Side-chain changes in a minibinder against a Saccharomycetales dienelactone hydrolase domain-containing protein

The methionine that begins the target's chain is itself part of the binding site. The target, a dienelactone hydrolase domain-containing protein from Saccharomycetales, combines this N-terminal loop with a largely nonpolar patch and several acidic residues. All structures and binding effects described here are computed, and none is measured.

Target sequence: MASNPPGECCRTRNFHEGTPIGTHKTILGLNTYQVGAEYGNDRIIVILVDVHGNKFNNTLLLADELSKAKYQVLIPDILSNDPVDGQDFATWLPKHGPEITAPIVDAFLKAVNDELKPKFLAGIGYCFGAKYVIQNLSSKGHLSAGAVAHPSFVTIEEVSAIKKPILISAAETDSIFTVELRHQSEAELIKIGARYQLDLFSGVEHGYSVRGDISNPVVKYAKEKTLDDQVRWFNQF

Starting binder, 80 residues: DYFEKFKEAAEEVAEEMDVKLENAFLDGNNIMFIFLENPSKQVALIIKLDGVEKGDLKVYQWGKNEELAEALKEKIEEVL

The predicted pose of the binder on its target:
Amino acid sequence: MASNPPGECCRTRNFHEGTPIGTHKTILGLNTYQVGAEYGNDRIIVILVDVHGNKFNNTLLLADELSKAKYQVLIPDILSNDPVDGQDFATWLPKHGPEITAPIVDAFLKAVNDELKPKFLAGIGYCFGAKYVIQNLSSKGHLSAGAVAHPSFVTIEEVSAIKKPILISAAETDSIFTVELRHQSEAELIKIGARYQLDLFSGVEHGYSVRGDISNPVVKYAKEKTLDDQVRWFNQF
Amino acid sequence: DYFEKFKEAAEEVAEEMDVKLENAFLDGNNIMFIFLENPSKQVALIIKLDGVEKGDLKVYQWGKNEELAEALKEKIEEVL
């Protein structure tokens, strides 16, 4: 394993203030939040969401911030409008297995390339969505580069298959992307000669980049730095 | 405790069916066993502890392997 399944630590949500400036509409067959359409299709970021889905305001605000760097940003509904909310993970996870989710992600990313024809297509994955970003950084994948934060469900085989640049942003306290699993992932990235950067933020927990308590200045810094690093990472390519 | 007994059961099932038990952990009420069926296929089998205590053992699946899920269920029933 390179990261554990999502669990109860993923359920906590601290709301961030702000009004999203984009819109939800049907794009390439999925209900999709779009911001930055005025910049055209040359450079697109697709956000693959955590268990809270593509209507969680904090995630929409992250897309808005990314669009300030002149990216079109898309957040497709990869959960079939079924965010975890108060559901039991034991019964929720089977509805969102890789046999269901991977084809949804693959079809959407393929359609982005075929119909929007970007020169650069990046993926950002938070927790649950990180697996599908990593899968799409392989030779069979659709992404030009990727970034993941506090990943879940990633296998070592998926890490071993990475062929495109990856940024990994990690929390110090994470029962899902544990110290041991982070070290194993790093060792594998080194072994395969990947183009990578791995950041570790002290004083934060799993989910800090999306749903952390930003009244804590340590968490606020880590959240903002993670987003800034994602922009700088993608601007290189 | 249930976690250690069920982990031993999962290890036996993995050996019998020639799959790798990649990881095992407890998260709240859920015991999760991560199997690697082959290098490219992962299956998580999930057991709810409160279901076990009520005599209602169910094995939930992230990914799909009905044979593996049934084998784990049967082995766990033997140690309850």
């Amino acid at each position: 394993m390179a990261s554990n399944p999502p669990g109860e630590c993923c359920r906590t949500r601290n709301f961030h203030e702000g009004t999203p400036i984009g819109t939800h509409k049907t794009i390439l067959g999925l209900n999709t939040y779009q911001v930055g359409a005025e910049y055209g299709n040359d450079r697109i970021i697709v956000i693959l969401v955590d268990v809270h889905g593509n209507k969680f305001n904090n995630t929409l605000l992250l897309a808005d911030e990314l669009s300030k760097a002149k990216y079109q940003v898309l957040i497709p509904d990869i959960l079939s409008n079924d965010p975890v909310d108060g559901q039991d993970f034991a019964t929720w996870l089977p509805k969102h297995g890789p046999e269901i989710t991977a084809p949804i992600v693959d079809a959407f990313l393929k359609a982005v390339n075929d119909e929007l024809k970007p020169k650069f297509l990046a993926g950002i994955g938070y927790c649950f969505g990180a697996k599908y970003v990593i899968q799409n950084l392989s030779s069979k994948g659709h992404l030009s580069a990727g970034a993941v934060a506090h990943p879940s469900f990633v296998t070592i085989e998926e890490v071993s298959a990475i062929k495109k640049p990856i940024l990994i942003s990690a929390a110090e306290t994470d029962s899902i992307f544990t110290v041991e699993l982070r070290h194993q992932s790093e060792a594998e990235l080194i072994k395969i000669g990947a183009r990578y950067q791995l950041d570790l933020f002290s004083g934060v927990e799993h989910g800090y980049s999306v749903r952390g308590d930003i009244s804590n200045p340590v968490v606020k810094y880590a959240k903002e730095k993670t987003l800034d690093d994602q922009v700088r990472w993608f601007n290189q390519f | 405790d249930y976690f250690e007994k069920f982990k031993e059961a999962a290890e036996e099932v993995a050996e019998e069916m020639d799959v790798k038990l990649e990881n095992a952990f407890l998260d709240g009420n859920n015991i999760m066993f991560i199997f690697l069926e082959n290098p490219s296929k992962q299956v998580a089998l999930i057991i709810k502890l409160d279901g076990v205590e009520k005599g209602d053992l169910k094995v939930y699946q992230w990914g799909k392997n009905e044979e593996l899920a049934e084998a784990l269920k049967e082995k766990i029933e033997e140690v309850l």

The binder meets the target mainly through four strands. Strands 1 and 2 cover the target's N-terminal segment, from M1 to E8. On strand 3, Q42 hydrogen-bonds to target K131 and K48 forms a salt bridge with target D88. On strand 4, Y60 lies against target A90 and T91, while W62 sits among target L93, G97, P98, K131 and F153. Each design is made from, and compared with, the best sequence so far, called the parent sequence.

Design 1. Changing F to Y at position 25 and D to E at position 27 is predicted to make binding go down. On strand 1, F25 rests against target N4 and P5, which Y25 only grazes. E27 keeps the hydrogen bond to the backbone of target E8 but no longer packs against that residue. Either loss could be responsible, and neither change is kept.

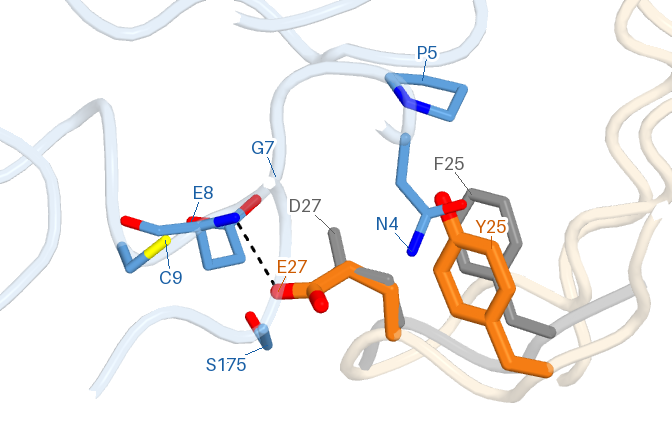
F to Y at position 25 and D to E at position 27 near target N4, P5, G7 and E8, with old side chains gray, new ones orange and target residues blue. These views use one predicted model apiece and draw its polar contacts as dashes; the discussion ignores those that don't recur across predictions.

Design 2. If we introduce E to Q at position 22, I to T at position 34 and K to M at position 48, we see looser predicted binding. Q22 on strand 1 and the smaller T34 on strand 2 both let go of target M1. M48 still touches target D88 and A90 but has no charge for a salt bridge. These losses cannot be separated here, and the parent sequence stands.

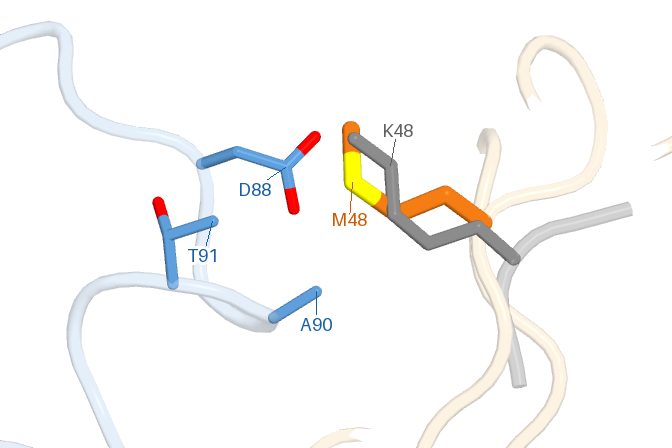
K to M at position 48, with target D88, A90 and T91.

Design 3. Predicted binding, given E to Y at position 22, drops sharply. Like the glutamate, Y22 lies against target M1 and hydrogen-bonds to its backbone, and it adds a bond to the backbone of target I156. Binder D27 also ceases to sit near the like charge of target E8. These contacts do not explain the drop. E22 is retained.

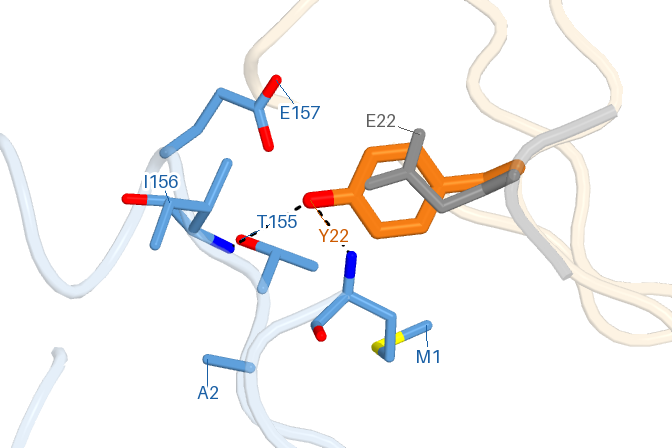
E to Y at position 22, with target M1, I156 and E157.

Design 4. For the variant with N to D at position 38 and V to I at position 59, binding is expected to improve. Position 38 is on strand 2 and position 59 is in a loop. Neither touches the target steadily before or after, so the contacts offer no explanation, and neither change can be credited alone. This design becomes the parent sequence.

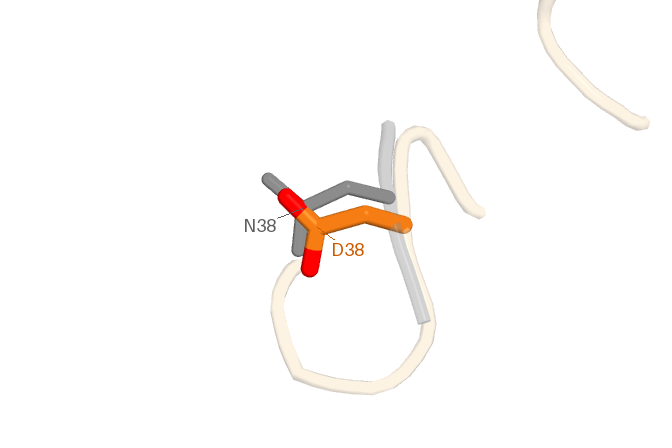
N to D at position 38, with no target residue near enough to draw.

Design 5. The change of E to D at position 66 is classed as affinity-neutral in the prediction. It shortens a side chain on helix 3 while preserving its charge, and neither form makes a lasting contact with the target. The change is not adopted here.

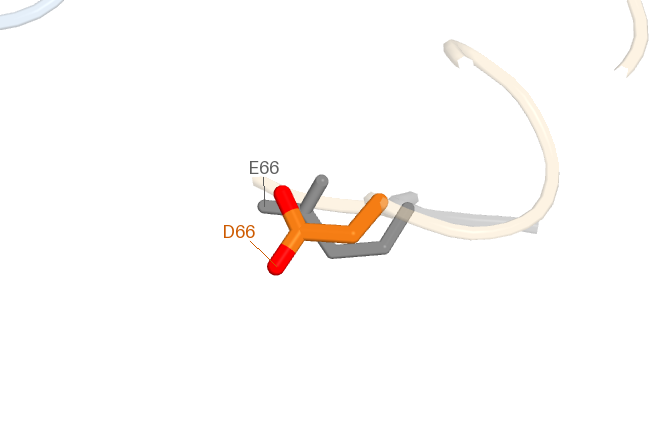
E to D at position 66, with no target residue in range.

Design 6. After K to E at position 7 and E to D at position 66, the computed affinity is about the same. Both positions, on helices 1 and 3, remain off the interface. The binder's loop residue P39 loses its contact with target E157, apparently at little cost. The parent sequence is unchanged.

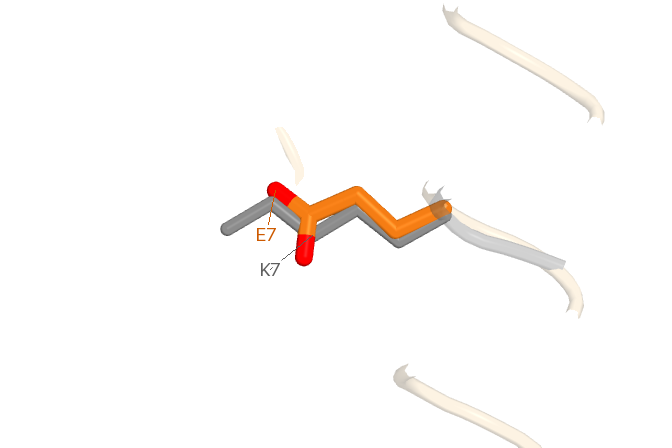
K to E at position 7, with no target residue close enough to show.

Design 7. Changing E to D at position 22, Y to N at position 60 and W to E at position 62 is predicted to send binding far down. The variant cannot be placed reliably on the target, so its contacts are unknown. In the parent sequence, E22 holds target M1, Y60 and W62 cover the nonpolar patch, and W62 hydrogen-bonds to the backbone of target H96. Smaller polar side chains plausibly cannot replace these aromatic rings, although no change is isolated. All three are discarded.

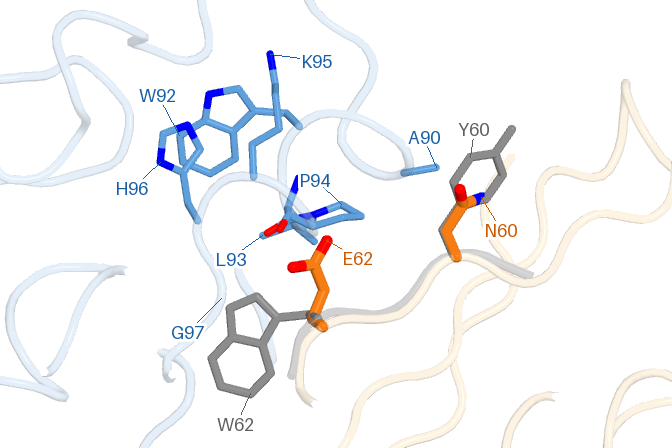
W to E at position 62 and Y to N at position 60, laid onto the parent sequence's pose, with target A90, L93, H96 and G97.

Design 8. If we introduce K to E at position 7, I to M at position 34 and E to D at position 66, we see tighter modelled binding. The two helix changes still make no steady contact and are neutral together in design 6, which points to M34. It keeps the isoleucine's contacts with target M1 and P5 and also reaches target F153, perhaps because it is longer and more flexible. All three changes enter the parent sequence.

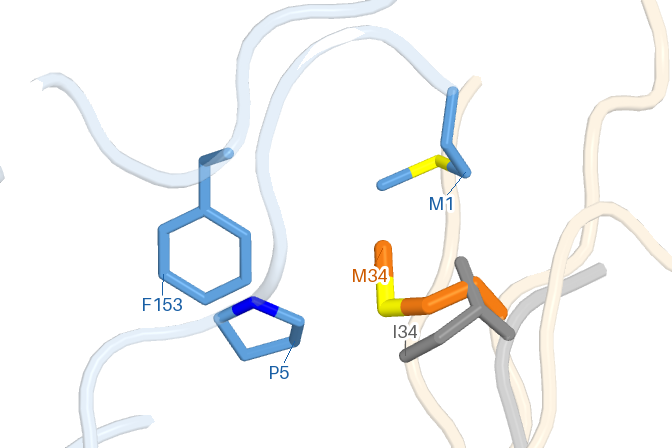
I to M at position 34, with target M1, P5 and F153.

Design 9. Computed binding, given L to K at position 26, falls steeply. Neither residue at this strand 1 position engages the target steadily, so the contacts do not account for the result. Side chains alternate faces along a strand, and with positions 25 and 27 facing the target, the lysine may put a charge into the binder's own core. L26 stays.

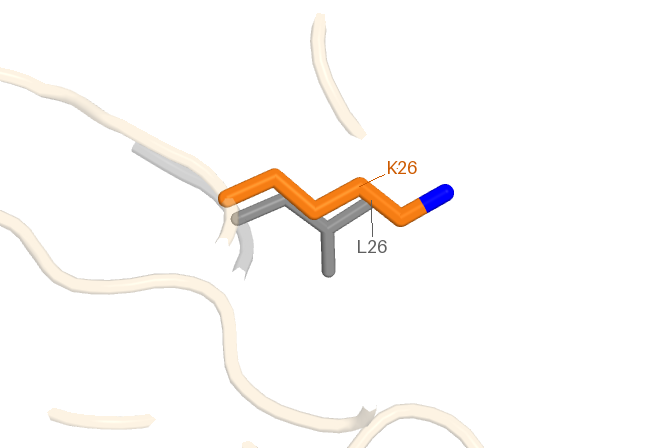
L to K at position 26, with no target residue near enough to draw.

Design 10. For the variant with G to H at position 63, binding is expected to deteriorate greatly. This loop glycine just brushes target G97, P98 and E99, and with histidine no dependable bound arrangement emerges. There may be no room for a ring, or the loop may need a backbone shape that glycine adopts more easily. G63 is retained.

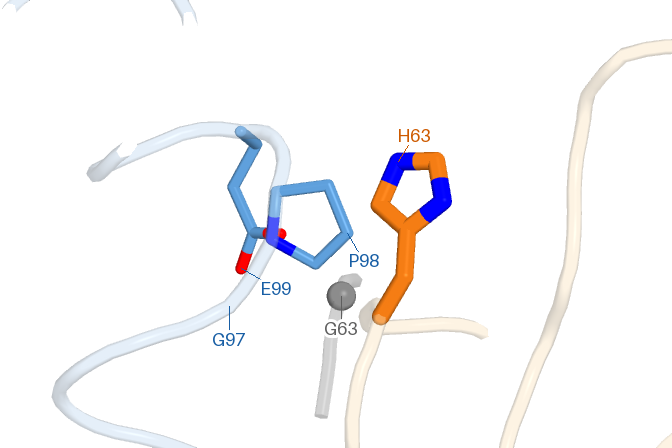
G to H at position 63, with target G97, P98 and E99.

Design 11. The combination of K to L at position 48, W to Y at position 62 and K to H at position 64 is predicted to be strongly affinity-reducing. L48 loses the salt bridge to target D88. Y62 keeps much of the tryptophan's packing and adds target P5 and P6, but gives up target K131 and the hydrogen bond to the H96 backbone. Loop position 64 only skims target E99 in either form. Elsewhere, binder Q42 and A44 gain contact with target F153, while binder D27 and I46 part from target G7 and L93, respectively. This design alone cannot apportion the loss, and it is set aside.

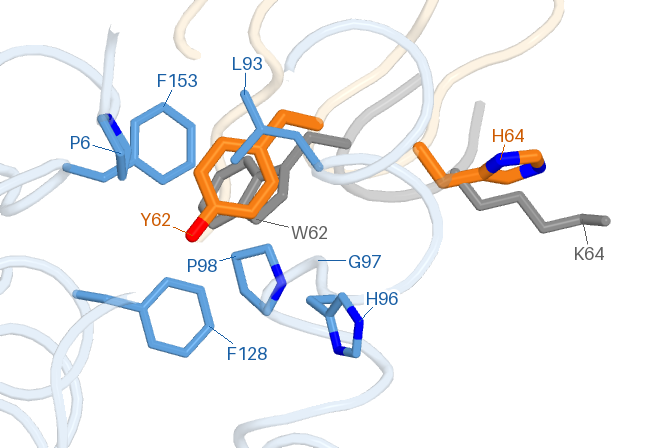
W to Y at position 62 and K to H at position 64, with target P6, L93, H96, P98 and F153.

Design 12. After K to L at position 48 alone, the predicted affinity is much lower. Leucine preserves the contact with target A90 but cannot pair with target D88, which suggests that the lysine's charge is what matters. This change suffices for a large loss, so design 11 says little about Y62 or H64. K48 stays.

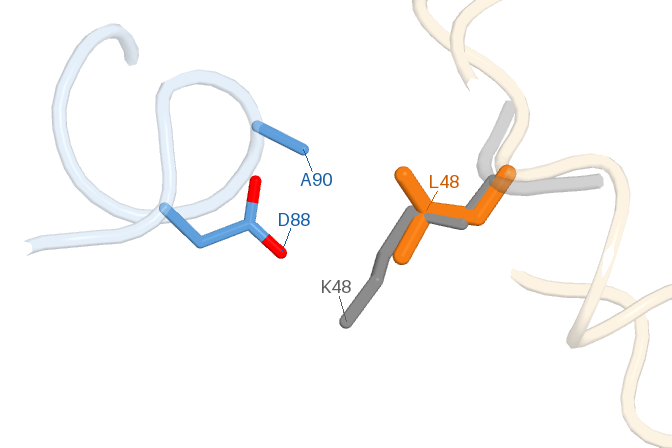
K to L at position 48, with target D88 and A90.

Design 13. Changing F to V at position 25 is predicted to make binding go up. V25 keeps the contact with target N4 and gives up target P5, so added contact at this position is not the explanation. A compact, β-branched residue may suit the strand or fit more easily beside the target's N-terminal loop, a reading compatible with the tyrosine variant in design 1. V25 joins the parent sequence.

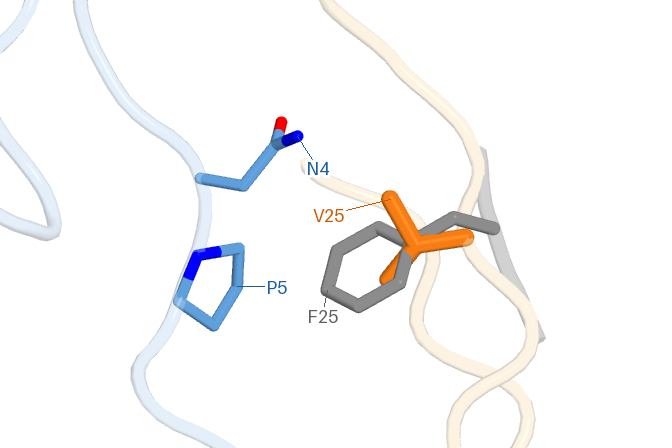
F to V at position 25, with target N4 and P5.

Design 14. If we introduce L to K at position 36 and Y to W at position 60, we see much looser predicted binding. On strand 2, K36 adds a salt bridge to the leucine's contact with target E157. W60 keeps target A90 and T91 and extends to P94. However, binder Q42 loses its hydrogen bond to the backbone of target F153 and its contact with target T155, so the local gains may come at the expense of the wider fit. Neither change is kept.

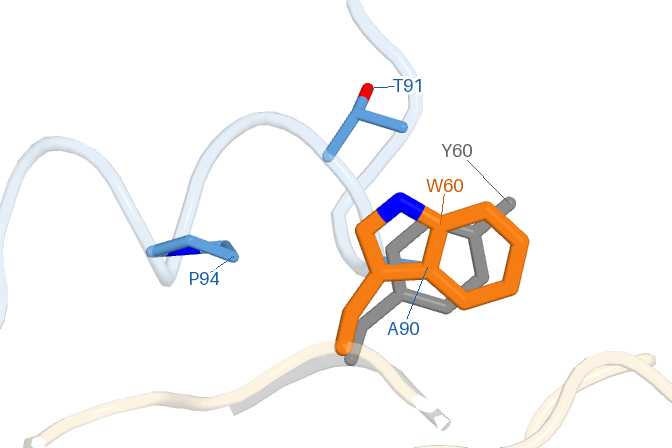
Y to W at position 60, with target A90, T91 and P94.

Design 15. Modelled binding, given E to M at position 22, Q to F at position 61 and G to K at position 63, drops sharply. No trustworthy placement is found for the variant. In the parent sequence, E22 hydrogen-bonds to the backbone of target M1, Q61 on strand 4 lightly touches target L93 and P94, and G63 skirts target G97 to E99. Losing the glycine is a plausible cause, as in design 10, but the other changes may contribute. The parent sequence stands.

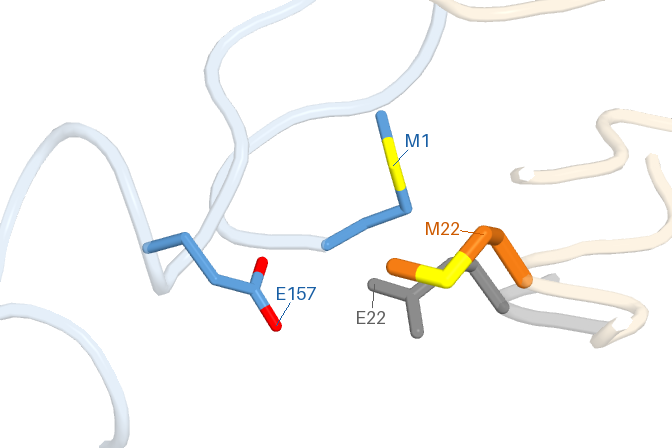
E to M at position 22, with target M1 and E157.

Design 16. For the variant with K to H at position 48, binding is expected to deteriorate. H48 still touches target A90 and replaces the salt bridge to target D88 with a hydrogen bond. Binder N30 also gains a hydrogen bond to D88, while binder Q42 loses its bond to the backbone of target F153. The loss is milder than with leucine, suggesting that a polar, mostly uncharged side chain is a partial substitute for lysine. K48 is retained.

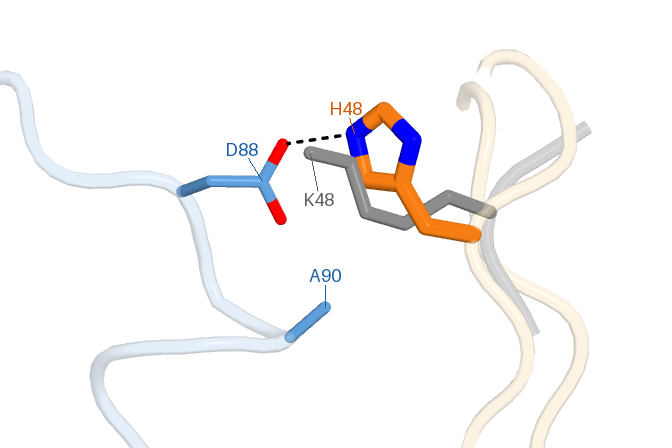
K to H at position 48, with target D88 and A90.

Design 17. The change of L to K at position 36 alone is classed as affinity-reducing in the prediction. K36 stays against target E157 and again forms a salt bridge, so the contacts leave the loss unexplained. The pairing may not repay the cost of stripping water from the charges. The larger loss in design 14 suggests that W60 adds a penalty, at least alongside K36. L36 stays.

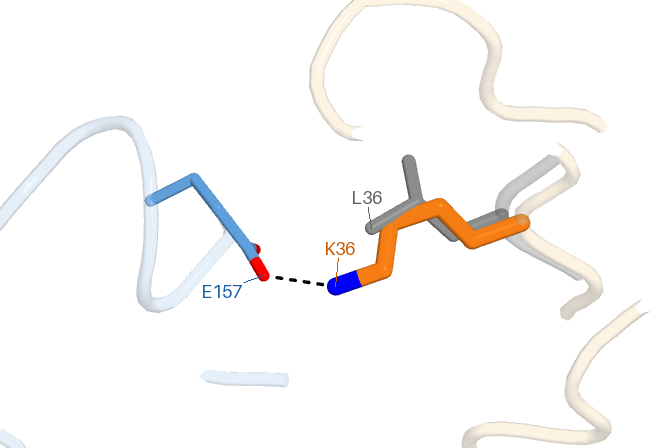
L to K at position 36, with target E157.

Design 18. After V to F at position 25, N to D at position 30 and M to I at position 34, the computed affinity is much lower. F25 touches target P5 instead of N4, and I34 keeps target M1 and P5. On strand 2, N30 only brushes target D88, F89 and A90, whereas D30 brings a negative charge close to D88. Binder M32 also loses target L93, and binder Q42 loses its bond to the backbone of target F153. Charge repulsion and the reversal of two favorable changes may all contribute. The parent sequence is kept.

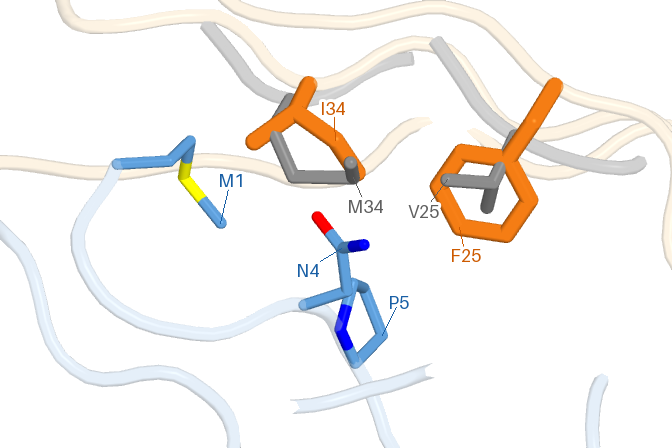
M to I at position 34 and V to F at position 25, with target M1, N4 and P5.

The best design overall is design 13, which is predicted to bind far better than the starting binder and has a confidently modelled interface. It differs from the start by carrying E7, V25, M34, D38, I59 and D66.

Final sequence: DYFEKFEEAAEEVAEEMDVKLENAVLDGNNIMFMFLEDPSKQVALIIKLDGVEKGDLKIYQWGKNDELAEALKEKIEEVL

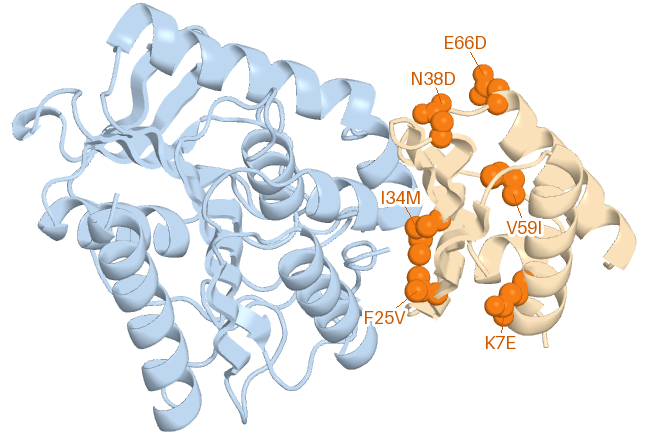
The final complex, with the target pale blue, the binder pale orange and the side chains that differ from the start as orange spheres.

The predictions favor a binder that pairs a positive charge, K48, with target D88 and covers the target's nonpolar patch with I46, Y60 and W62, the last also hydrogen-bonding to the backbone of target H96. Along the target's N-terminal segment, they favor a compact valine at position 25 and a flexible methionine at position 34, with binder M32 adding packing and E22, N23 and D27 supplying hydrogen bonds. In the final complex, binder M34 touches target M1 and P5 but no longer F153. Binder Q42 links target K131 to the backbone of target F153, and that backbone bond is missing in several designs predicted to bind more weakly.

The predictions disfavor replacing the lysine at position 48, adding a bulky side chain in place of G63, and putting tyrosine at position 22 or lysine at position 26. They also prefer leucine to lysine at position 36, even though lysine offers a salt bridge. On the weaker evidence of combined changes, they argue against small polar residues at positions 60 and 62, tryptophan at position 60, and an acidic residue at position 30 beside target D88.